Q: The target is a DUF6745 domain-containing protein from Cyanophyceae.

Target sequence: MFPFEKVCVVCDRPRKICLDSDNHLHAEAEPAIQFADGWHTGYYYHGVKIPEKYGKLHPQQWQPQWLLEEDNAELRRVLIQGIGYDRICEELQAQELDSWQEYTLLCIDADVDVEPIHLLKMTCPSTGRIHTLRVPPDIKSARIAIQWVNWDIDPEDFAVQT

Starting minibinder: DKRYEFILYSHYILEKLIDEYYRKNGRRPSSKLWYKADKLVMYLIYNKISEKDVKRIVRKFLKI

Backbone model:
């Protein structure tokens, strides 16, 4: 009989655990693990522990200008992921490298990432909607960028040079 | 419209996987590996493989 060993084992279960679809700790504007007494393990974004100054805010409230102030490369990567390239491109005034037809190749200062960010800006001809896609940084022309994105995967005879 | 939607969705998936590669390796993949990952993602999406299974397959290809 072990009457006094049972008492200490049953207290300390988390009240809430937040995970992303890949089972990594992840919550937005709140701690990812919370206990009934208010104790928590901090803020997480897709498995990366982040400072309270980012974690207490929803990613939609994150500011691209913070990329210019953050010295930690992993935290900059997290900010890029949470803000998204459309907002970053617009608010950090990405530099145009090349344009071809409705396609524009843009670059963002390397200080915001471990390597230069090259972006293909596309305008859908039928809707007018603008889309921004990241491409490898050795791509230096808009025409090559759209070929890279679109080349070889046209199941319907649309695989022509553009 | 459907081609743009296909490209956008494929690229959305690819970006998540490239971020995972960076997290594990400390850098993004070479342009050749990036290109091959992109084509693999597009092929799988075109063949209606679920997002979960696309990620699983491509993670194995990228060794992440």
């Amino acid at each position: 009989m072990f009457p006094f060993e049972k008492v200490c084992v049953v207290c300390d279960r988390p009240r809430k655990i937040c995970l992303d679809s890949d089972n990594h700790l992840h919550a937005e504007a709140e701690p990812a693990i919370q206990f009934a007494d208010g104790w928590h393990t901090g803020y997480y974004y897709h498995g990366v522990k982040i400072p309270e100054k980012y974690g207490k805010l929803h990613p939609q409230q994150w500011q691209p200008q913070w990329l210019l102030e953050e010295d930690n490369a992993e935290l900059r990567r997290v900010l890029i992921q949470g803000i998204g390239y459309d907002r970053i491109c617009e608010e950090l005034q990405a530099q145009e490298l090349d344009s071809w037809q409705e396609y524009t190749l843009l670059c963002i200062d390397a200080d915001v990432d471990v390597e230069p960010i090259h972006l293909l800006k596309m305008t859908c001809p039928s809707t007018g909607r603008i889309h921004t896609l990241r491409v490898p940084p050795d791509i230096k022309s808009a025409r090559i960028a759209i070929q890279w994105v679109n080349w070889d995967i046209d199941p319907e005879d649309f695989a022509v040079q553009t | 419209d459907k081609r743009y939607e296909f490209i956008l969705y494929s690229h959305y998936i690819l970006e998540k996987l490239i971020d995972e590669y960076y997290r594990k390796n400390g850098r993004r993949p070479s342009s050749k590996l990036w290109y091959k990952a992109d084509k693999l993602v597009m092929y799988l999406i075109y063949n209606k493989i679920s997002e979960k299974d696309v990620k699983r397959i491509v993670r194995k290809f990228l060794k992440i």

A: Every structure and binding effect discussed here is computed, and none is measured.

Q: What happens with Asp19→Glu in the binder's first helix and Tyr35→Val in its second?

A: The variant scores below the starting design. Originally, Asp19 grazes the target's Arg77 and Gln81, while Tyr35 rests on target Trp148 and hydrogen-bonds to Asp152. Valine lacks both the ring and the hydroxyl, but the variant cannot be placed reliably on the target, and neither change can be singled out.

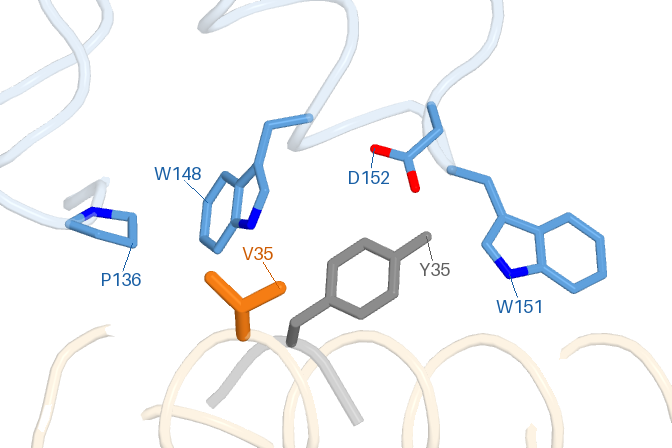
Tyr35→Val near target Trp148 and Asp152, with the old side chain gray, the new one orange and target residues blue. Each close-up shows one of several predicted models, with close polar atoms joined by dashes; only those that persist from model to model count as bonds in the text.

Q: And Asp38→Asn, in the second helix?

A: The modelled interaction gets much stronger, making this the best design so far. Aspartate only lies against target Trp148, whereas asparagine also hydrogen-bonds to its backbone. The amide can donate a hydrogen bond, which a carboxylate cannot, and probably costs less to shield from water. Elsewhere, binder Met42 gains contact with target Val149, and binder Tyr4 bonds to the backbone of Thr123.

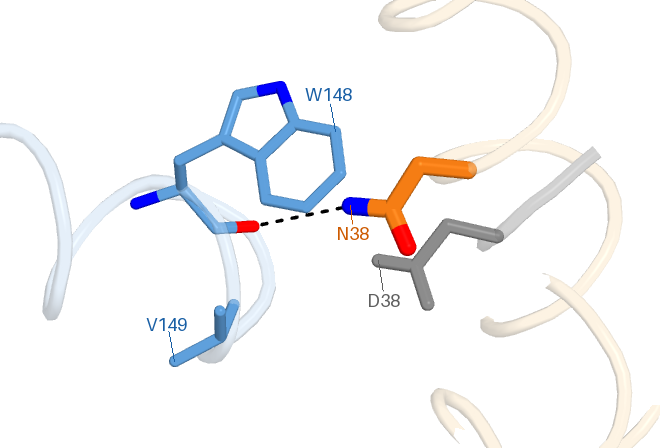
Asp38→Asn with target Trp148 and Val149.

Q: With Asn38 kept, what does Asp19→Asn do?

A: It is predicted to weaken binding. In this background Asp19 forms a salt bridge with target Arg77, while neutral asparagine only brushes Arg77 and Gln81. Losing the charge pair is a plausible cause, so Asp19 stays.

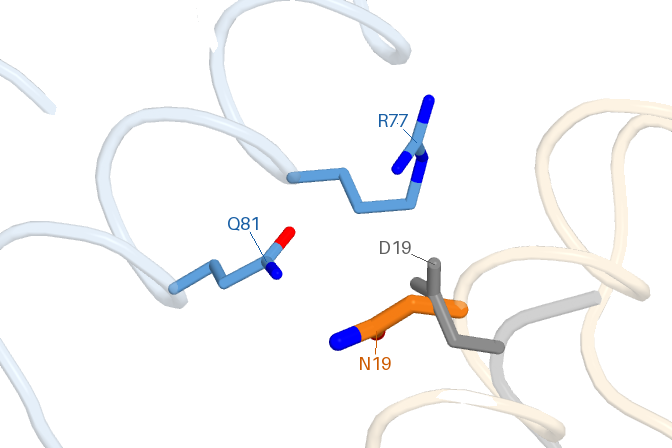
Asp19→Asn with target Arg77 and Gln81.

Q: How does Met42→Phe, in the second helix, fare?

A: It is inferior by the score and is dropped. Methionine lies along the target's Val149, Asn150 and Trp151, but phenylalanine reaches only Trp151, and neighbouring binder Tyr43 loses its contact with that tryptophan. A flexible chain seems to follow this loop better than a rigid ring.

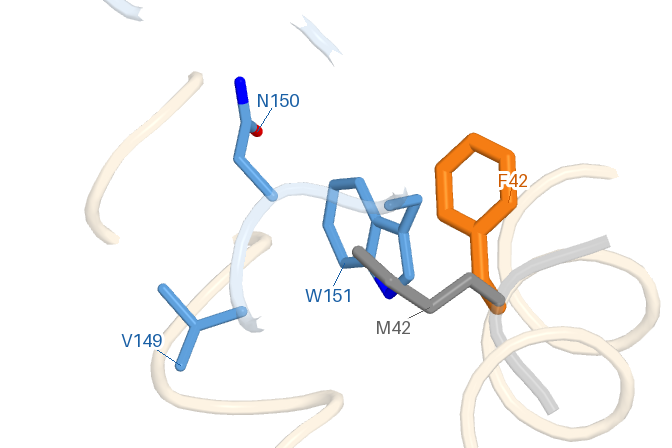
Met42→Phe with target Val149, Asn150 and Trp151.

Q: What about Phe6→Asp, in the first helix?

A: This is predicted to be very damaging. Phenylalanine sits against target Trp151, while aspartate makes no lasting contact, and binder Met42 also comes away from target Asn150. A short, charged group is probably a poor substitute for a ring that covers the tryptophan's nonpolar surface.

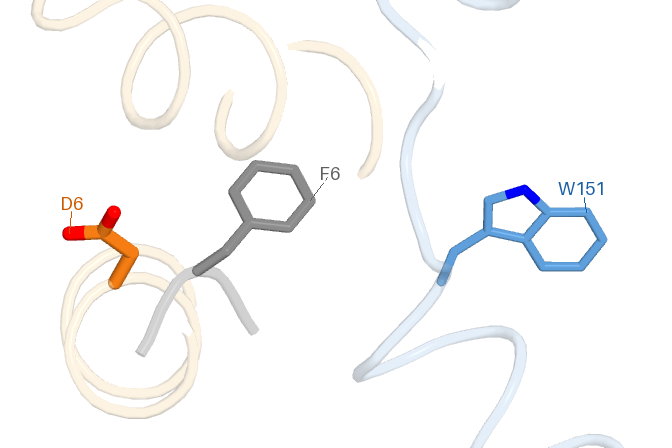
Phe6→Asp with target Trp151.

Q: What is the effect of Tyr35→Phe?

A: The modelled interaction gets weaker, so Tyr35 remains. The ring still touches target Trp148 and Asp152, but the hydrogen bond to Asp152 disappears. Since the two side chains differ only by a hydroxyl, that bond appears to be worth having.

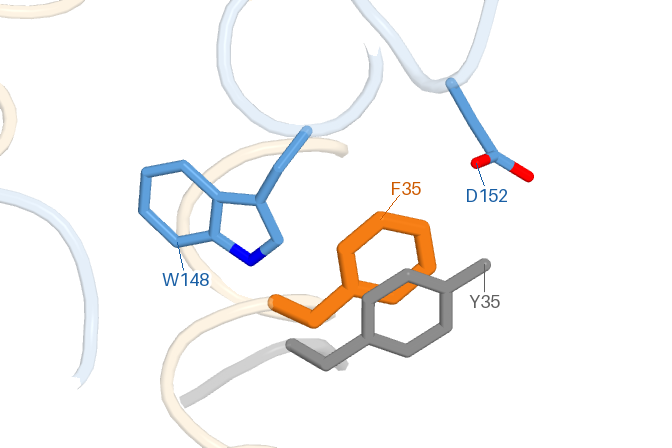
Tyr35→Phe with target Trp148 and Asp152.

Q: And the binder's Tyr22→Trp, late in the first helix?

A: It is predicted to be tolerated, with no clear gain, and is not kept. Both rings lean on target Arg77, and tryptophan trades contact with Val114 for Asp113. The larger ring apparently shifts the packing without improving it.

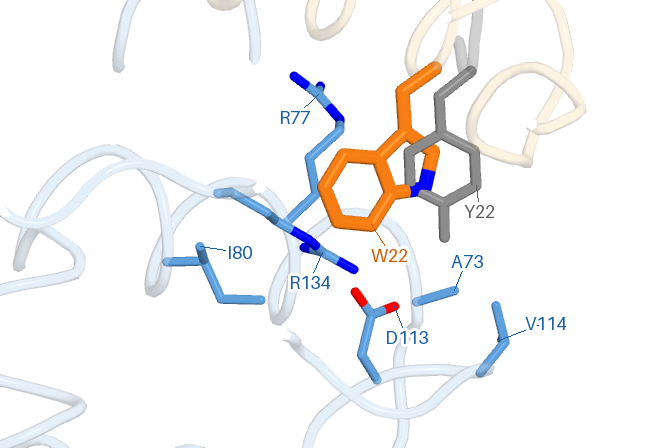
Tyr22→Trp with target Arg77, Asp113 and Val114.

Q: What comes of combining His11→Val, in the first helix, with Met42→Phe?

A: The pair scores far below the best design so far. His11 ordinarily touches target Leu133 and hydrogen-bonds to the backbone of Arg134, which valine's side chain cannot do, while Met42 covers Val149, Asn150 and Trp151. No dependable arrangement emerges for the variant. Phe42 alone is a smaller setback, which suggests that Val11 adds to the harm.

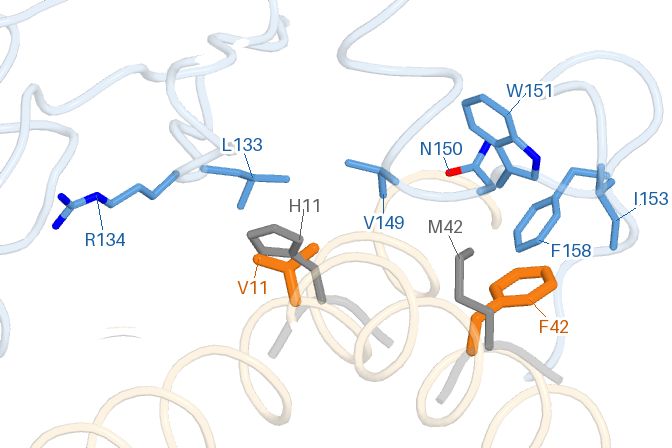
His11→Val and Met42→Phe with target Leu133, Arg134, Val149, Asn150 and Trp151.

Q: How does Glu15→Asp, in the first helix, compare?

A: It is superior by the score and becomes the best design so far. Either acid only skims target Tyr85 and Arg134, so the local contacts do not explain the gain. Elsewhere, binder Trp34 picks up contact with Arg134 and binder Arg23 bonds to the backbone of target His46, while Tyr4 loses its bond to Thr123. The benefit may be indirect.

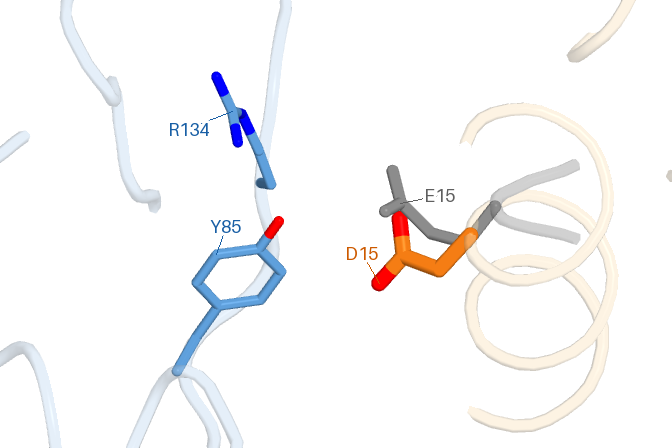
Glu15→Asp with target Tyr85 and Arg134.

Q: With Asn38 and Asp15 in place, what about Ile7→Phe plus His11→Glu?

A: Predicted binding weakens sharply. Beforehand, Ile7 nestles against target Val149 and Asn150, and His11 touches Leu133 and Arg134, bonding to the latter's backbone. The variant's position on the target is uncertain. Extra bulk at 7 or a charge beside the target's leucine could each be responsible.

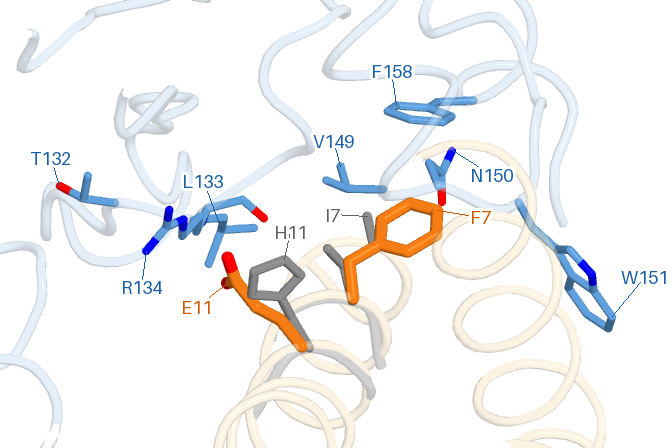
Ile7→Phe and His11→Glu, laid onto the earlier design's pose, with target Leu133, Arg134, Val149 and Asn150.

Q: What does Asn38→Arg do?

A: It scores about level with the best design so far, which keeps Asn38. Arginine preserves the packing and backbone hydrogen bond at target Trp148 and extends both to Val149. However, binder Leu14 loses contact with Trp148, and Arg23 loses its bond to target His46, perhaps offsetting the gain. Both residues tried in place of Asp38 are hydrogen-bond donors, which seems to be what this backbone favors.

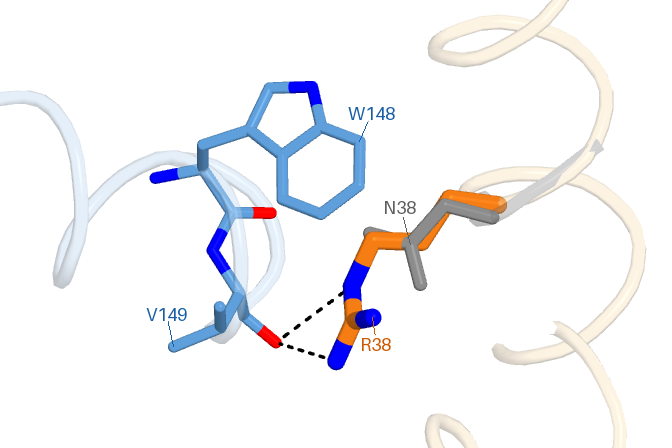
Asn38→Arg with target Trp148 and Val149.

Q: And Tyr22→Trp together with Tyr43→Leu, in the second helix?

A: The combination is predicted to be damaging. Trp22 again swaps target Val114 for Asp113, and Leu43 touches Trp151 as tyrosine does. Binder His11 moves its backbone bond from Arg134 to Val149, and Asp19 leaves Arg77. Trp22 is neutral in an earlier background, casting suspicion on Leu43, but that change is not examined alone.

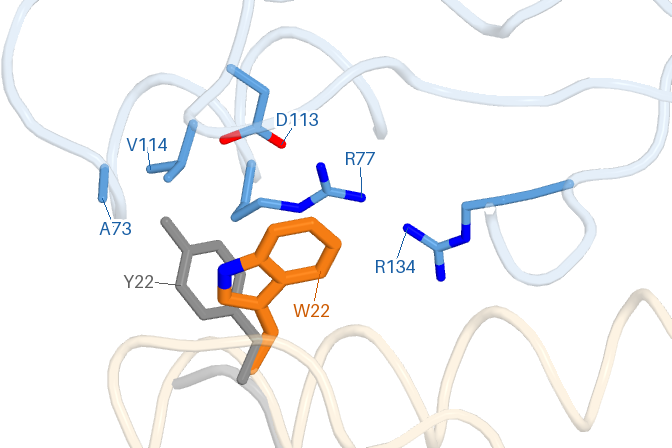
Tyr22→Trp with target Arg77, Asp113 and Val114.

Q: What about the binder's Tyr46→His, toward the end of the second helix?

A: The score is essentially unchanged, and tyrosine stays. Neither ring holds a persistent contact with the target here, which probably explains the indifference.

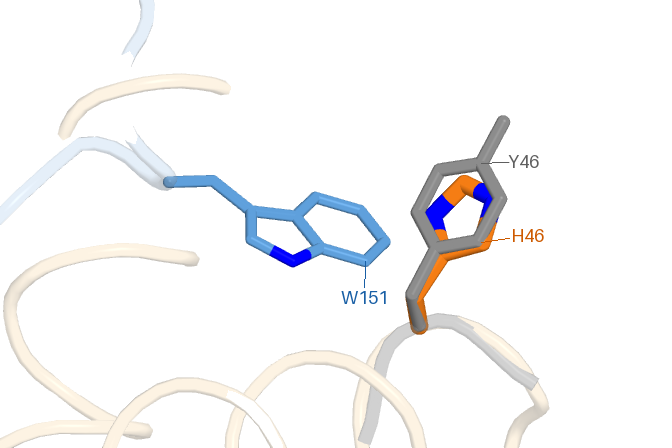
Tyr46→His with target Trp151.

Q: How does Lys39→His, in the same helix, turn out?

A: The modelled interaction gets weaker. Lysine lies against target Trp151, and histidine keeps that contact while adding hydrogen bonds to Trp151 and Asp152. Yet binder Tyr4 loses its backbone bonds to target Met122 and Cys124 and its contact with His131, bonding to Tyr103 instead. The local gain may come at the cost of how the first helix sits.

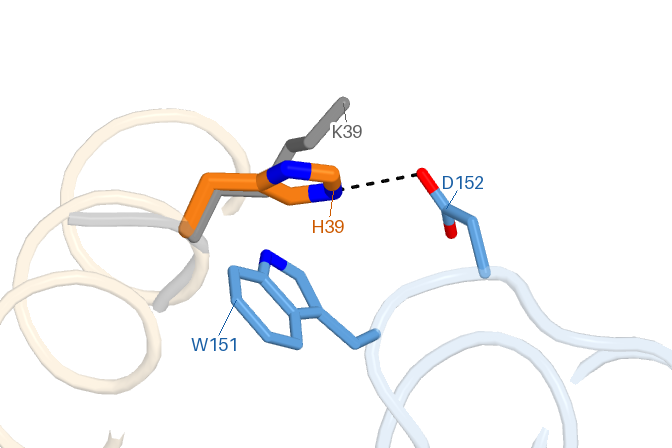
Lys39→His with target Trp151 and Asp152.

Q: What happens with Leu8→Asp, in the first helix?

A: It scores far below the best design so far. Leucine fits against target His131 and Leu133. Aspartate forms a salt bridge with Arg129 and a hydrogen bond to His131, but abandons Leu133, and binder Tyr4 again loses its bonds to Met122 and Cys124. New polar contacts apparently cannot replace the hydrophobic fit.

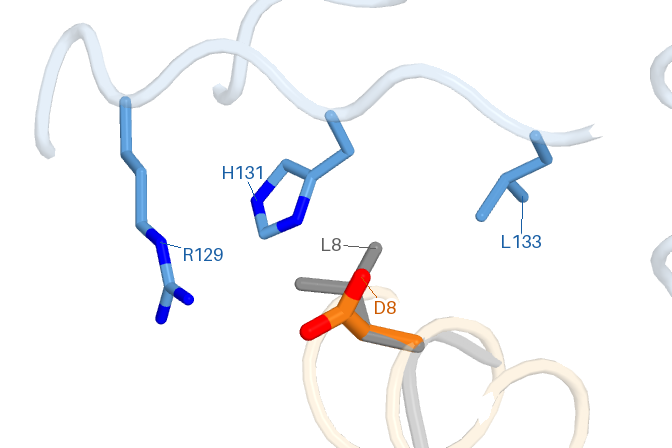
Leu8→Asp with target Arg129, His131 and Leu133.

Q: What about Tyr22→Gln paired with Asn38→Arg?

A: Together they are predicted to strengthen binding, and both enter the best design so far. Gln22 gives up tyrosine's contact with target Arg77, keeps Val114 and donates a hydrogen bond to Asp113. Arg38 bonds to the backbone of Val149 as well as Trp148, and binder Arg28 gains a salt bridge with target Glu115. Because Arg38 alone is neutral in the same background, Gln22 appears to make the difference, though it may need Arg38 to do so.

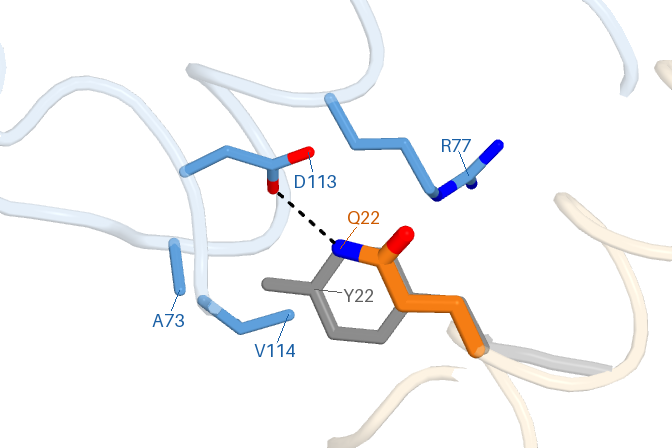
Tyr22→Gln with target Arg77, Asp113 and Val114.

Q: From there, what do Asp19→Asn and Lys39→Asp do?

A: They are predicted to be tolerated, without improvement, and are not kept. Asn19 loosens the contact with target Arg77. Lys39 now hardly reaches target Trp151, and its replacement puts a negative charge near Asp152. The contacts do not explain why this costs so little, although Asp19 has no salt bridge to lose in this background.

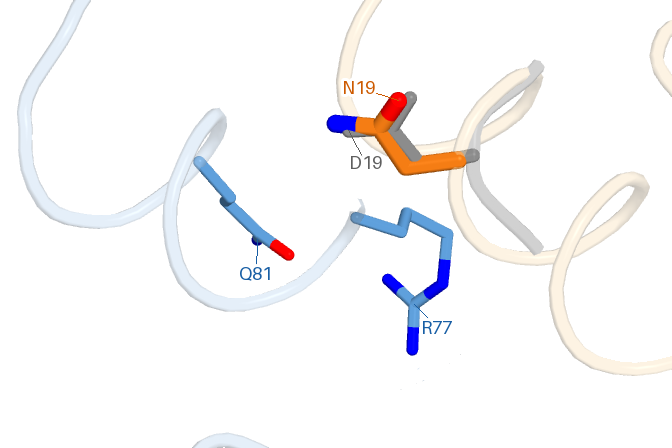
Asp19→Asn with target Arg77 and Gln81.

Q: Which design comes out best overall?

A: The one carrying Glu15→Asp, Tyr22→Gln and Asp38→Arg, the last reached by way of asparagine. It scores far above the start, and its interface is predicted with confidence.

Final sequence: DKRYEFILYSHYILDKLIDEYQRKNGRRPSSKLWYKARKLVMYLIYNKISEKDVKRIVRKFLKI

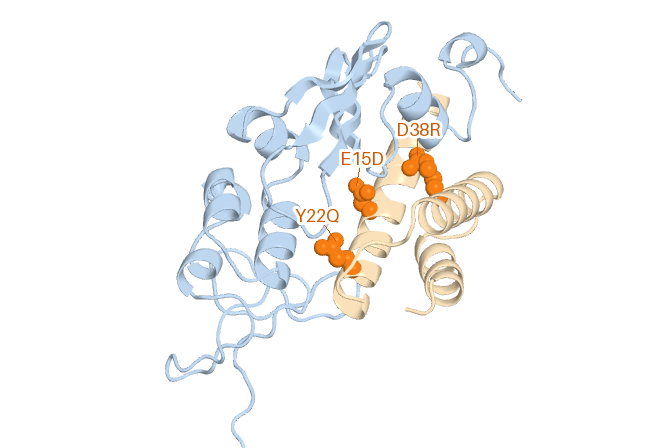
The final complex, with the target pale blue, the binder pale orange and side chains that differ from the start as orange spheres.

Q: What does this target want from a binder?

A: The predictions favor nonpolar packing combined with hydrogen bonds to the target's backbone. On the first helix, that means an aromatic Phe6 against target Trp151 and a hydrophobic Leu8 against His131 and Leu133. Tyr4 along target residues 122 to 125, Ile7 at Val149 and His11 at Leu133 and Arg134 also carry the interface, though none is changed alone. Further along, the shorter acid is favored at 15, and glutamine at 22, in company with Arg38, suits target Asp113.

On the second helix, the predictions favor a donor such as asparagine or arginine at 38 for the backbone of target Trp148, Tyr35 with its hydroxyl for Asp152, and a flexible Met42 beside Asn150 and Trp151. Binder Trp34 also rests on Trp148 but is never varied.

They disfavor aspartate at 6, 8 or 38, phenylalanine at 35 or 42, and neutralizing Asp19 when it pairs with target Arg77. As His39 and Asp8 suggest, new polar contacts can accompany weaker predicted binding when established ones are lost.